Designing a nanobody against an IrrE N-terminal-like domain

The site on this bacterial IrrE N-terminal-like domain-containing protein poses a mixed chemical problem. Its strands present greasy valine, leucine and methionine side chains, while the neighbouring loops are rich in carboxylates. A binder has to cover the first without burying the second unpartnered. The structures here are computed, and the changes in binding are likewise a model's predictions rather than measurements.

Target sequence: MIAANYTYAREMARKILKKHKINEVPTNLQVICESLGLEYVELDDPDELDGMILELDGTRVAMLNKAKPFVRARFTLAHELGHIFLNHDKREFYDAEVAREYGEDMPENAKPPKEQEADAFASELLIPVEQLKKYQSDLKNPDKLAGIFQVSKPAMTIAIANFFGSARNFR

Starting nanobody: QVQLVESGGGLVQPGGSLRLSCAASRSLSSFLIVGWYRQAPGKERESVASHVSDDYIKYADSVKGRFTISRDNAKNTVYLQMNSLKPEDTAVYYCTTYKAKENEESWGQGTQVTVSS

Predicted complex (target, then binder):
Amino acid sequence: MIAANYTYAREMARKILKKHKINEVPTNLQVICESLGLEYVELDDPDELDGMILELDGTRVAMLNKAKPFVRARFTLAHELGHIFLNHDKREFYDAEVAREYGEDMPENAKPPKEQEADAFASELLIPVEQLKKYQSDLKNPDKLAGIFQVSKPAMTIAIANFFGSARNFR
Amino acid sequence: QVQLVESGGGLVQPGGSLRLSCAASRSLSSFLIVGWYRQAPGKERESVASHVSDDYIKYADSVKGRFTISRDNAKNTVYLQMNSLKPEDTAVYYCTTYKAKENEESWGQGTQVTVSS
């Protein structure tokens, strides 16, 4: 398996945001889903998955579960969109990953490379670097930014760390 | 495991109508998808109608405008109203349920619909 290409995944997310003129946070996942020809449905079912994309009668349907922690459901749906935009073959990742696709508790380096790419895509889609630049005065307050971007605090903390690393060019 | 029992099939002339019923042994609200598939002789099963939420329903192109899926929560029963029937609608019709979290798919035993002069 080839190692994860984080740069490609992040640049694809940026391209999608630019293509659809998404310049506000939190990122509008419904607009992105509809641009792919997916129908968008919200669930309210505590006994179902956080988010998913299923095919019904020849139509792909993106589903966000409002009964789940909202920020987790958004990340899960963005992750599934990553598989689509990065042209991942579902068979290469599907067999290993149903339970782990909710996996805030799984170490990132234990995931298959394509799952790591989908995570990087989702993070950039939901926390765009161009939007972080606009919130520079708040970078020391990850709780506030997590609320603004509608992401988890750990995800925001990682994105802020990556932002500083990129700005210094130490990577 | 859910038990699904279809009824209402039979022989009908072209242009006629039938209403299929599916009685479930558990609440239909416990499933992500409740729907109908059909299989004609010598053909693969195909989806006919899927009911995902109160307001989201998807039909196969071949039945749009002629078939309507609905449910009666008091009777724990899902229906397929089949109007303007054509010979190509001849098939065994199956009630199905799906729950994504458990990857659980269940099928009834089927009811025959035959559209013939």

Numbering is sequential along each chain, not an antibody scheme. Substitutions are always in the nanobody, and each step is compared with the template, meaning the best design so far.

Step 1. S50->N is predicted to roughly match the template. S50 in CDR2 has no steady contact, and the longer asparagine only grazes target L56, apparently too little to matter. The starting design remains the template.

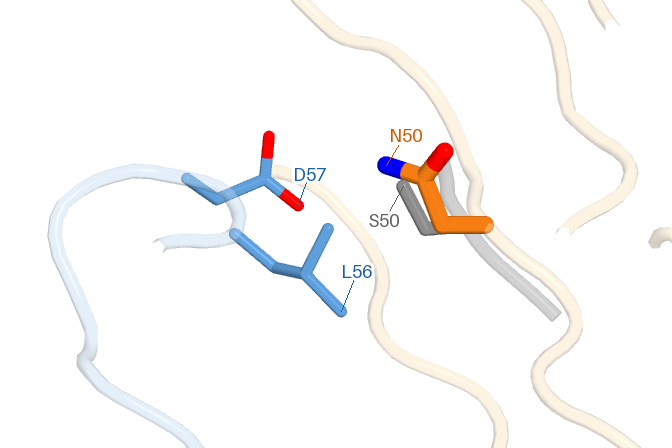
S50->N near target L56 and D57, with the old side chain gray, the new one orange and target residues blue. These views use one predicted model apiece and draw its polar contacts as dashes; the discussion ignores those that don't recur across predictions.

Step 2. With L32->F/Y56->V, predicted binding drops. In CDR1, L32 lies against target L43, E48, M52 and M63; phenylalanine leaves E48 and reaches V41, L54 and V61. In CDR2, valine gives up Y56's hydrogen bond to target E39 and its packing on V61. The pose shifts, and binder V52 loses target M63. The bigger ring may displace its neighbours, but either substitution could be responsible.

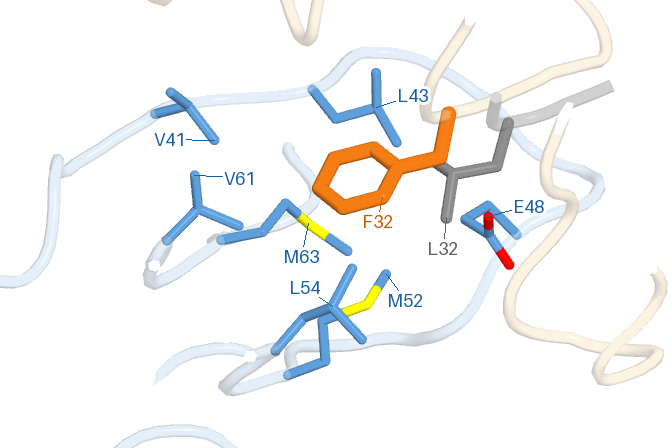
L32->F among target V41, L43, E48, M52, L54, V61 and M63.

Step 3. S50->V/A100->M is a large setback for predicted binding. In the template, A100 of CDR3 nestles against target L49 and M52 while its backbone hydrogen-bonds to E48. Methionine may be too big there, though the variant has no reliable pose to check this against.

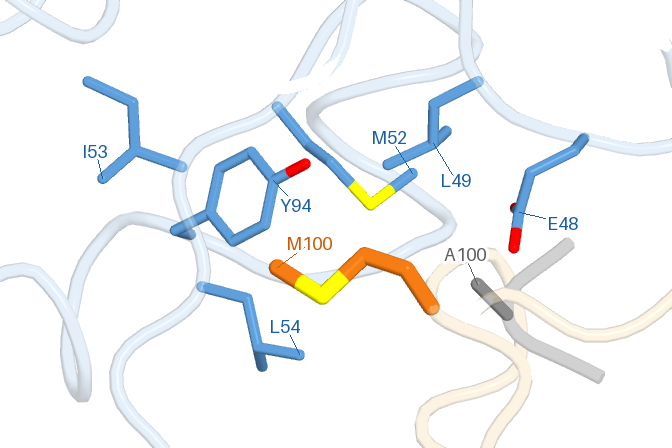
A100->M with target E48, L49, M52, L54 and Y94.

Step 4. Y56->W/K99->N/A100->K is predicted to fall far short of the template, and the model cannot place it with confidence. It enlarges the ring lying on target V41 and V61, removes the lysine that pairs with target E48, and puts a charge where alanine meets nonpolar side chains. Any of these could hurt.

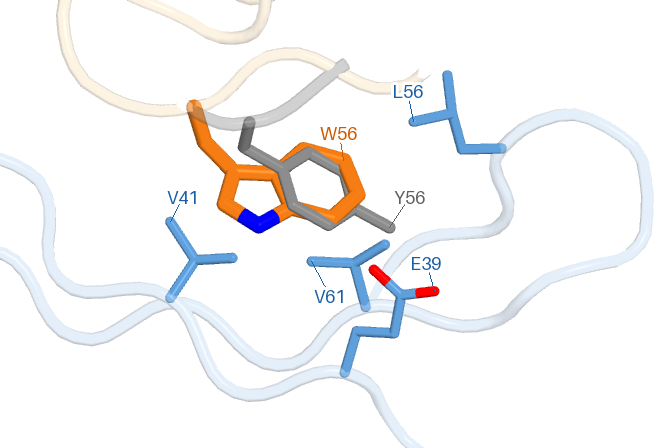
Y56->W beside target E39, V41, L56 and V61.

Step 5. Given S50->G/K99->Y/A100->V, modelled binding drops sharply, again without a dependable pose. Tyrosine cannot replace K99's salt bridge, and branched valine may crowd the backbone contact with target E48. Every replacement of A100 so far is larger and fares badly, but none is tested alone.

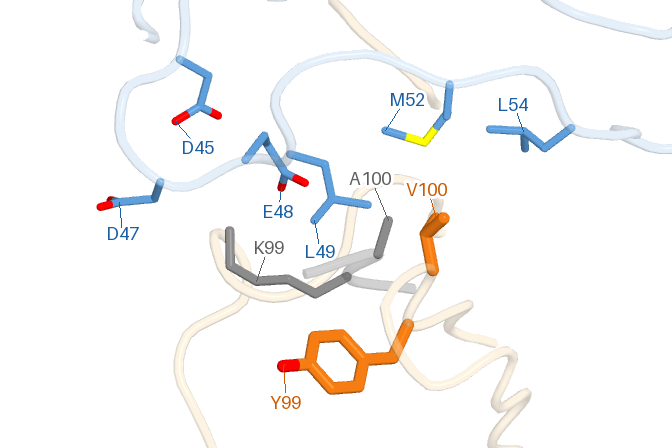
K99->Y and A100->V near target D47, E48, L49 and M52.

Step 6. V52->N/Y98->F is a major predicted setback, leaving the docking uncertain. Binder V52 rests on target M63, whereas Y98 only brushes target L54. A polar amide against methionine seems the likelier problem, although the lost tyrosine hydroxyl cannot be excluded.

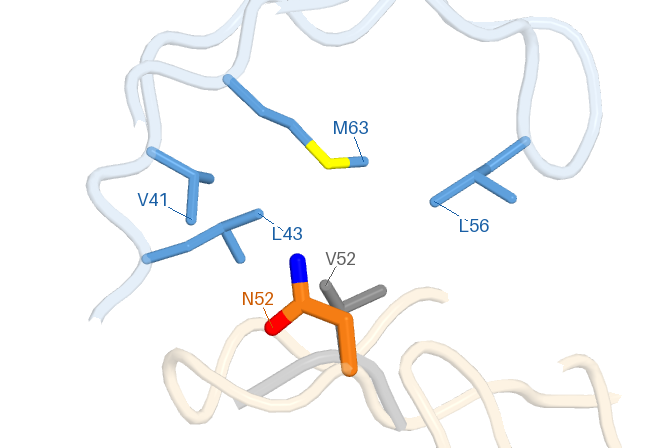
V52->N, laid onto the earlier design's pose, with target V41, L43, L56 and M63.

Step 7. S50->R is predicted to outperform the template. Where serine made no steady contact, arginine forms a salt bridge with target D57. Binder K99 also switches its salt bridge from target E48 to D47, which K101 now pairs with too. This substitution stands alone, so it earns the credit, probably by giving D57 a charged partner. It joins the template.

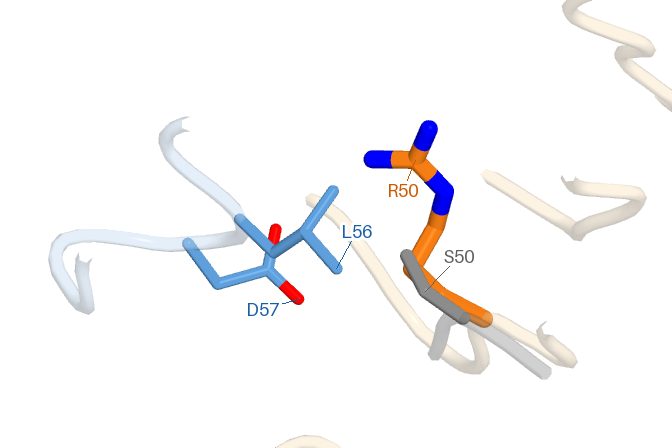
S50->R beside target L56 and D57.

Step 8. With K58->Y/K99->N, expected binding falls steeply and no convincing pose emerges. In this template K58 only skims target E39, L56, D57 and T59, while K99 is salt-bridged to target D47. Losing that bridge or fitting a bulky ring at 58 could each explain the result.

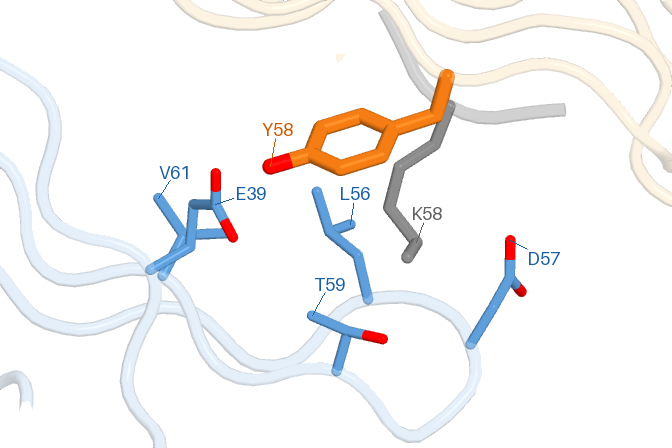
K58->Y with target E39, L56, D57, T59 and V61.

Step 9. R50->N/S53->H/D55->V is a predicted improvement. In CDR2, S53 hardly reached target L43, but histidine packs against target D45 and hydrogen-bonds to it. Valine replaces an acid that had no steady partner and settles on target V41. Binder Y56 and K58 pick up target L56. The design advances despite losing the R50 and K99 salt bridges and Y56's hydrogen bond to target E39. Since N50 was neutral in step 1, the gain probably comes from 53, 55 or both. All three substitutions carry forward.

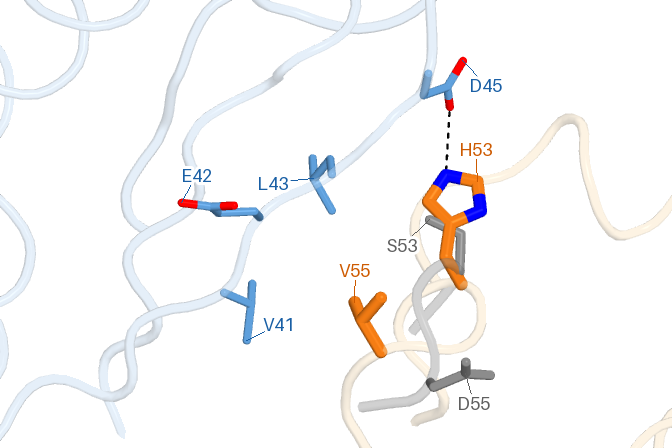
S53->H and D55->V against target V41, E42, L43 and D45.

Step 10. K99->R/E102->D comes out about level with the template in the prediction. K99 now has only glancing contacts, and arginine makes a hydrogen bond to the backbone of target D47. The shorter acid at 102 no longer sits close to the like charge of target E48. Both look sensible locally, but together they bring no clear gain and are not kept.

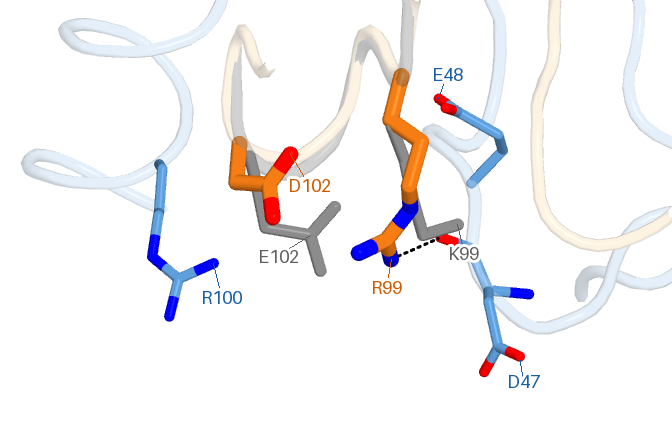
K99->R and E102->D near target D47, E48 and R100.

Step 11. Given N50->D/V52->F/K101->L, predicted binding drops a long way, with no trustworthy pose. Aspartate brings negative charge near target D57, and phenylalanine adds bulk where valine meets target M63. Leucine removes K101's like-charge encounter with target K68, but also takes a cation away from the acidic loop around E48. The effects cannot be separated.

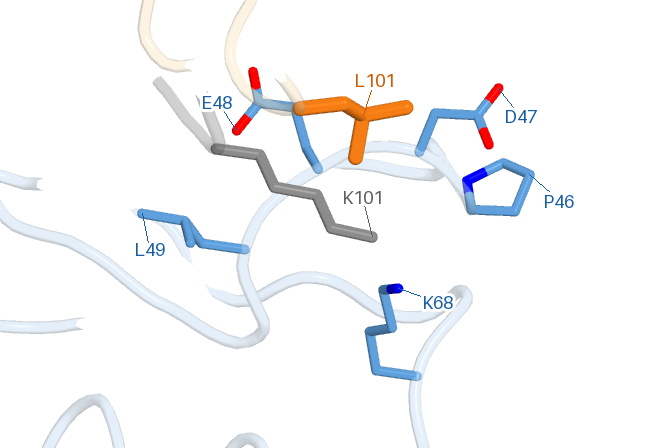
K101->L, laid onto the earlier design's pose, with target D47, E48, L49 and K68.

Step 12. Y56->F/K99->T is a severe setback for modelled binding. Phenylalanine keeps tyrosine's packing on target E39, V41 and V61 but loses L56, and threonine has no steady contact. Binder L32 also lets go of target L43, and K58 of target L56 and D57. These modest changes do not really explain so large a fall.

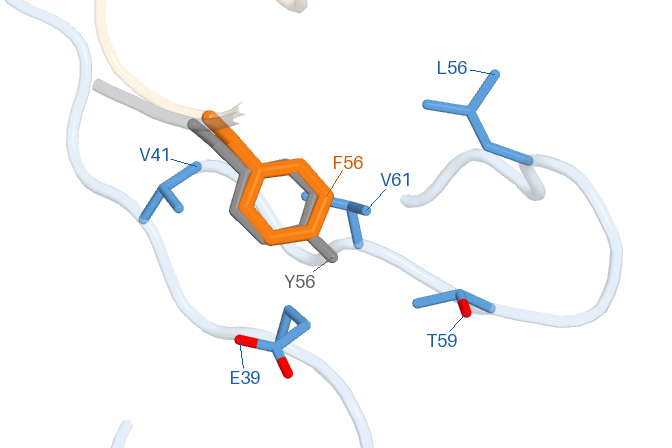
Y56->F with target E39, V41, L56 and V61.

Step 13. V55->D/Y56->W is predicted to underperform the template. Restoring aspartate removes the packing on target V41, and tryptophan misses target L56 despite its size. Binder H53 moves from target D45 to L43 and the backbone of D44. Undoing the contacts gained in step 9 plausibly accounts for the loss.

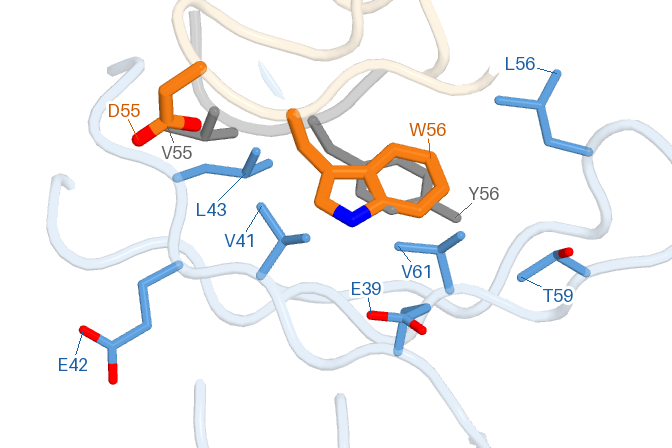
V55->D and Y56->W near target E39, V41, L56 and V61.

Step 14. With L32->I/Y56->R/Y59->R, computed binding drops heavily. Isoleucine keeps target M63 but trades L43, E48 and M52 for L54 and V61. R56 forms a salt bridge with target E39 while abandoning V41, L56 and V61, and R59 loses tyrosine's faint contact with target D57. The pose shifts, pulling binder V52 off target M63 and H53 off target D45. The new ion pair seems a poor exchange for that fit.

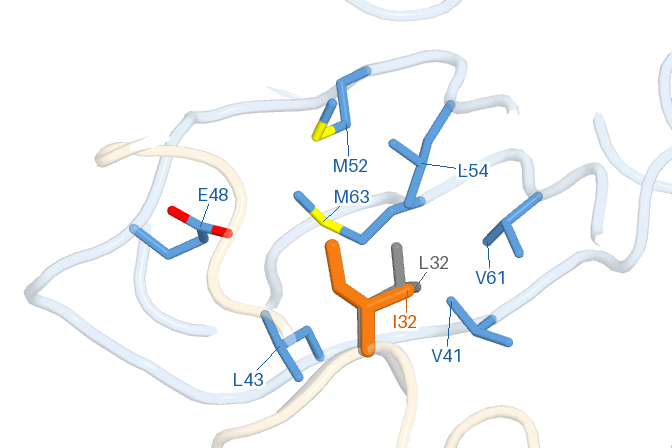
L32->I, with the old binder laid onto the new pose, among target L43, E48, M52, L54, V61 and M63.

Step 15. K58->S/Y59->S is an improvement for predicted binding. K58 had stretched across target L56, D57 and T59, hydrogen-bonding to T59, while Y59 only grazed D57. Now S58 and the backbone of S59 hydrogen-bond to target D57, as do N50 and framework residue S47. The smaller side chains probably let that aspartate settle among polar groups. Both substitutions are kept.

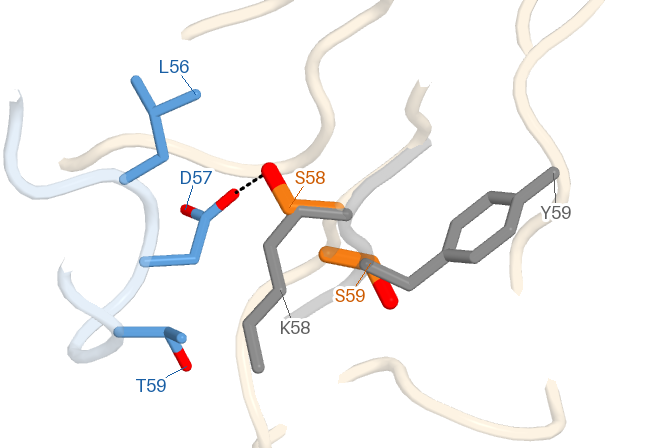
K58->S and Y59->S with target L56, D57 and T59.

The best design overall carries S50->N/S53->H/D55->V/K58->S/Y59->S. Its predicted binding is far better than the start's, and its interface is modelled with confidence.

Final nanobody: QVQLVESGGGLVQPGGSLRLSCAASRSLSSFLIVGWYRQAPGKERESVANHVHDVYISSADSVKGRFTISRDNAKNTVYLQMNSLKPEDTAVYYCTTYKAKENEESWGQGTQVTVSS

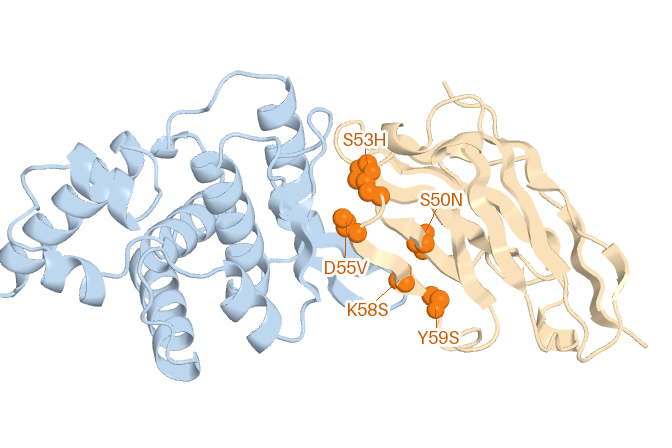
The whole final complex, with the target pale blue, the binder pale orange and the side chains that differ from the start as orange spheres.

What the predictions favor is a close nonpolar fit over the target's strands, with hydrogen-bond partners for its acidic loops. Keep binder L32 on target L43, M52 and M63, V52 on target M63, and Y56 across target E39, V41, L56 and V61. In CDR3, a small A100 and the K101 backbone hold target E48. These preferences are tentative, since those positions only ever change alongside others.

For target D57, the predictions favor small polar residues at binder 47, 50, 58 and 59, although arginine at 50 also helps in the starting background. Histidine at 53 suits target D45. Valine at 55 is favored over aspartate, though its packing on target V41 is not a steady feature of the final model.

Be wary of extra bulk at 32, 52 and 100, of replacing Y56, and of new acids facing this already acidic surface. Variants without a cation at 99 all fare badly too, though never in isolation. Finally, avoid chasing salt bridges at the expense of packing, because the best predicted interface relies on shape and hydrogen bonds.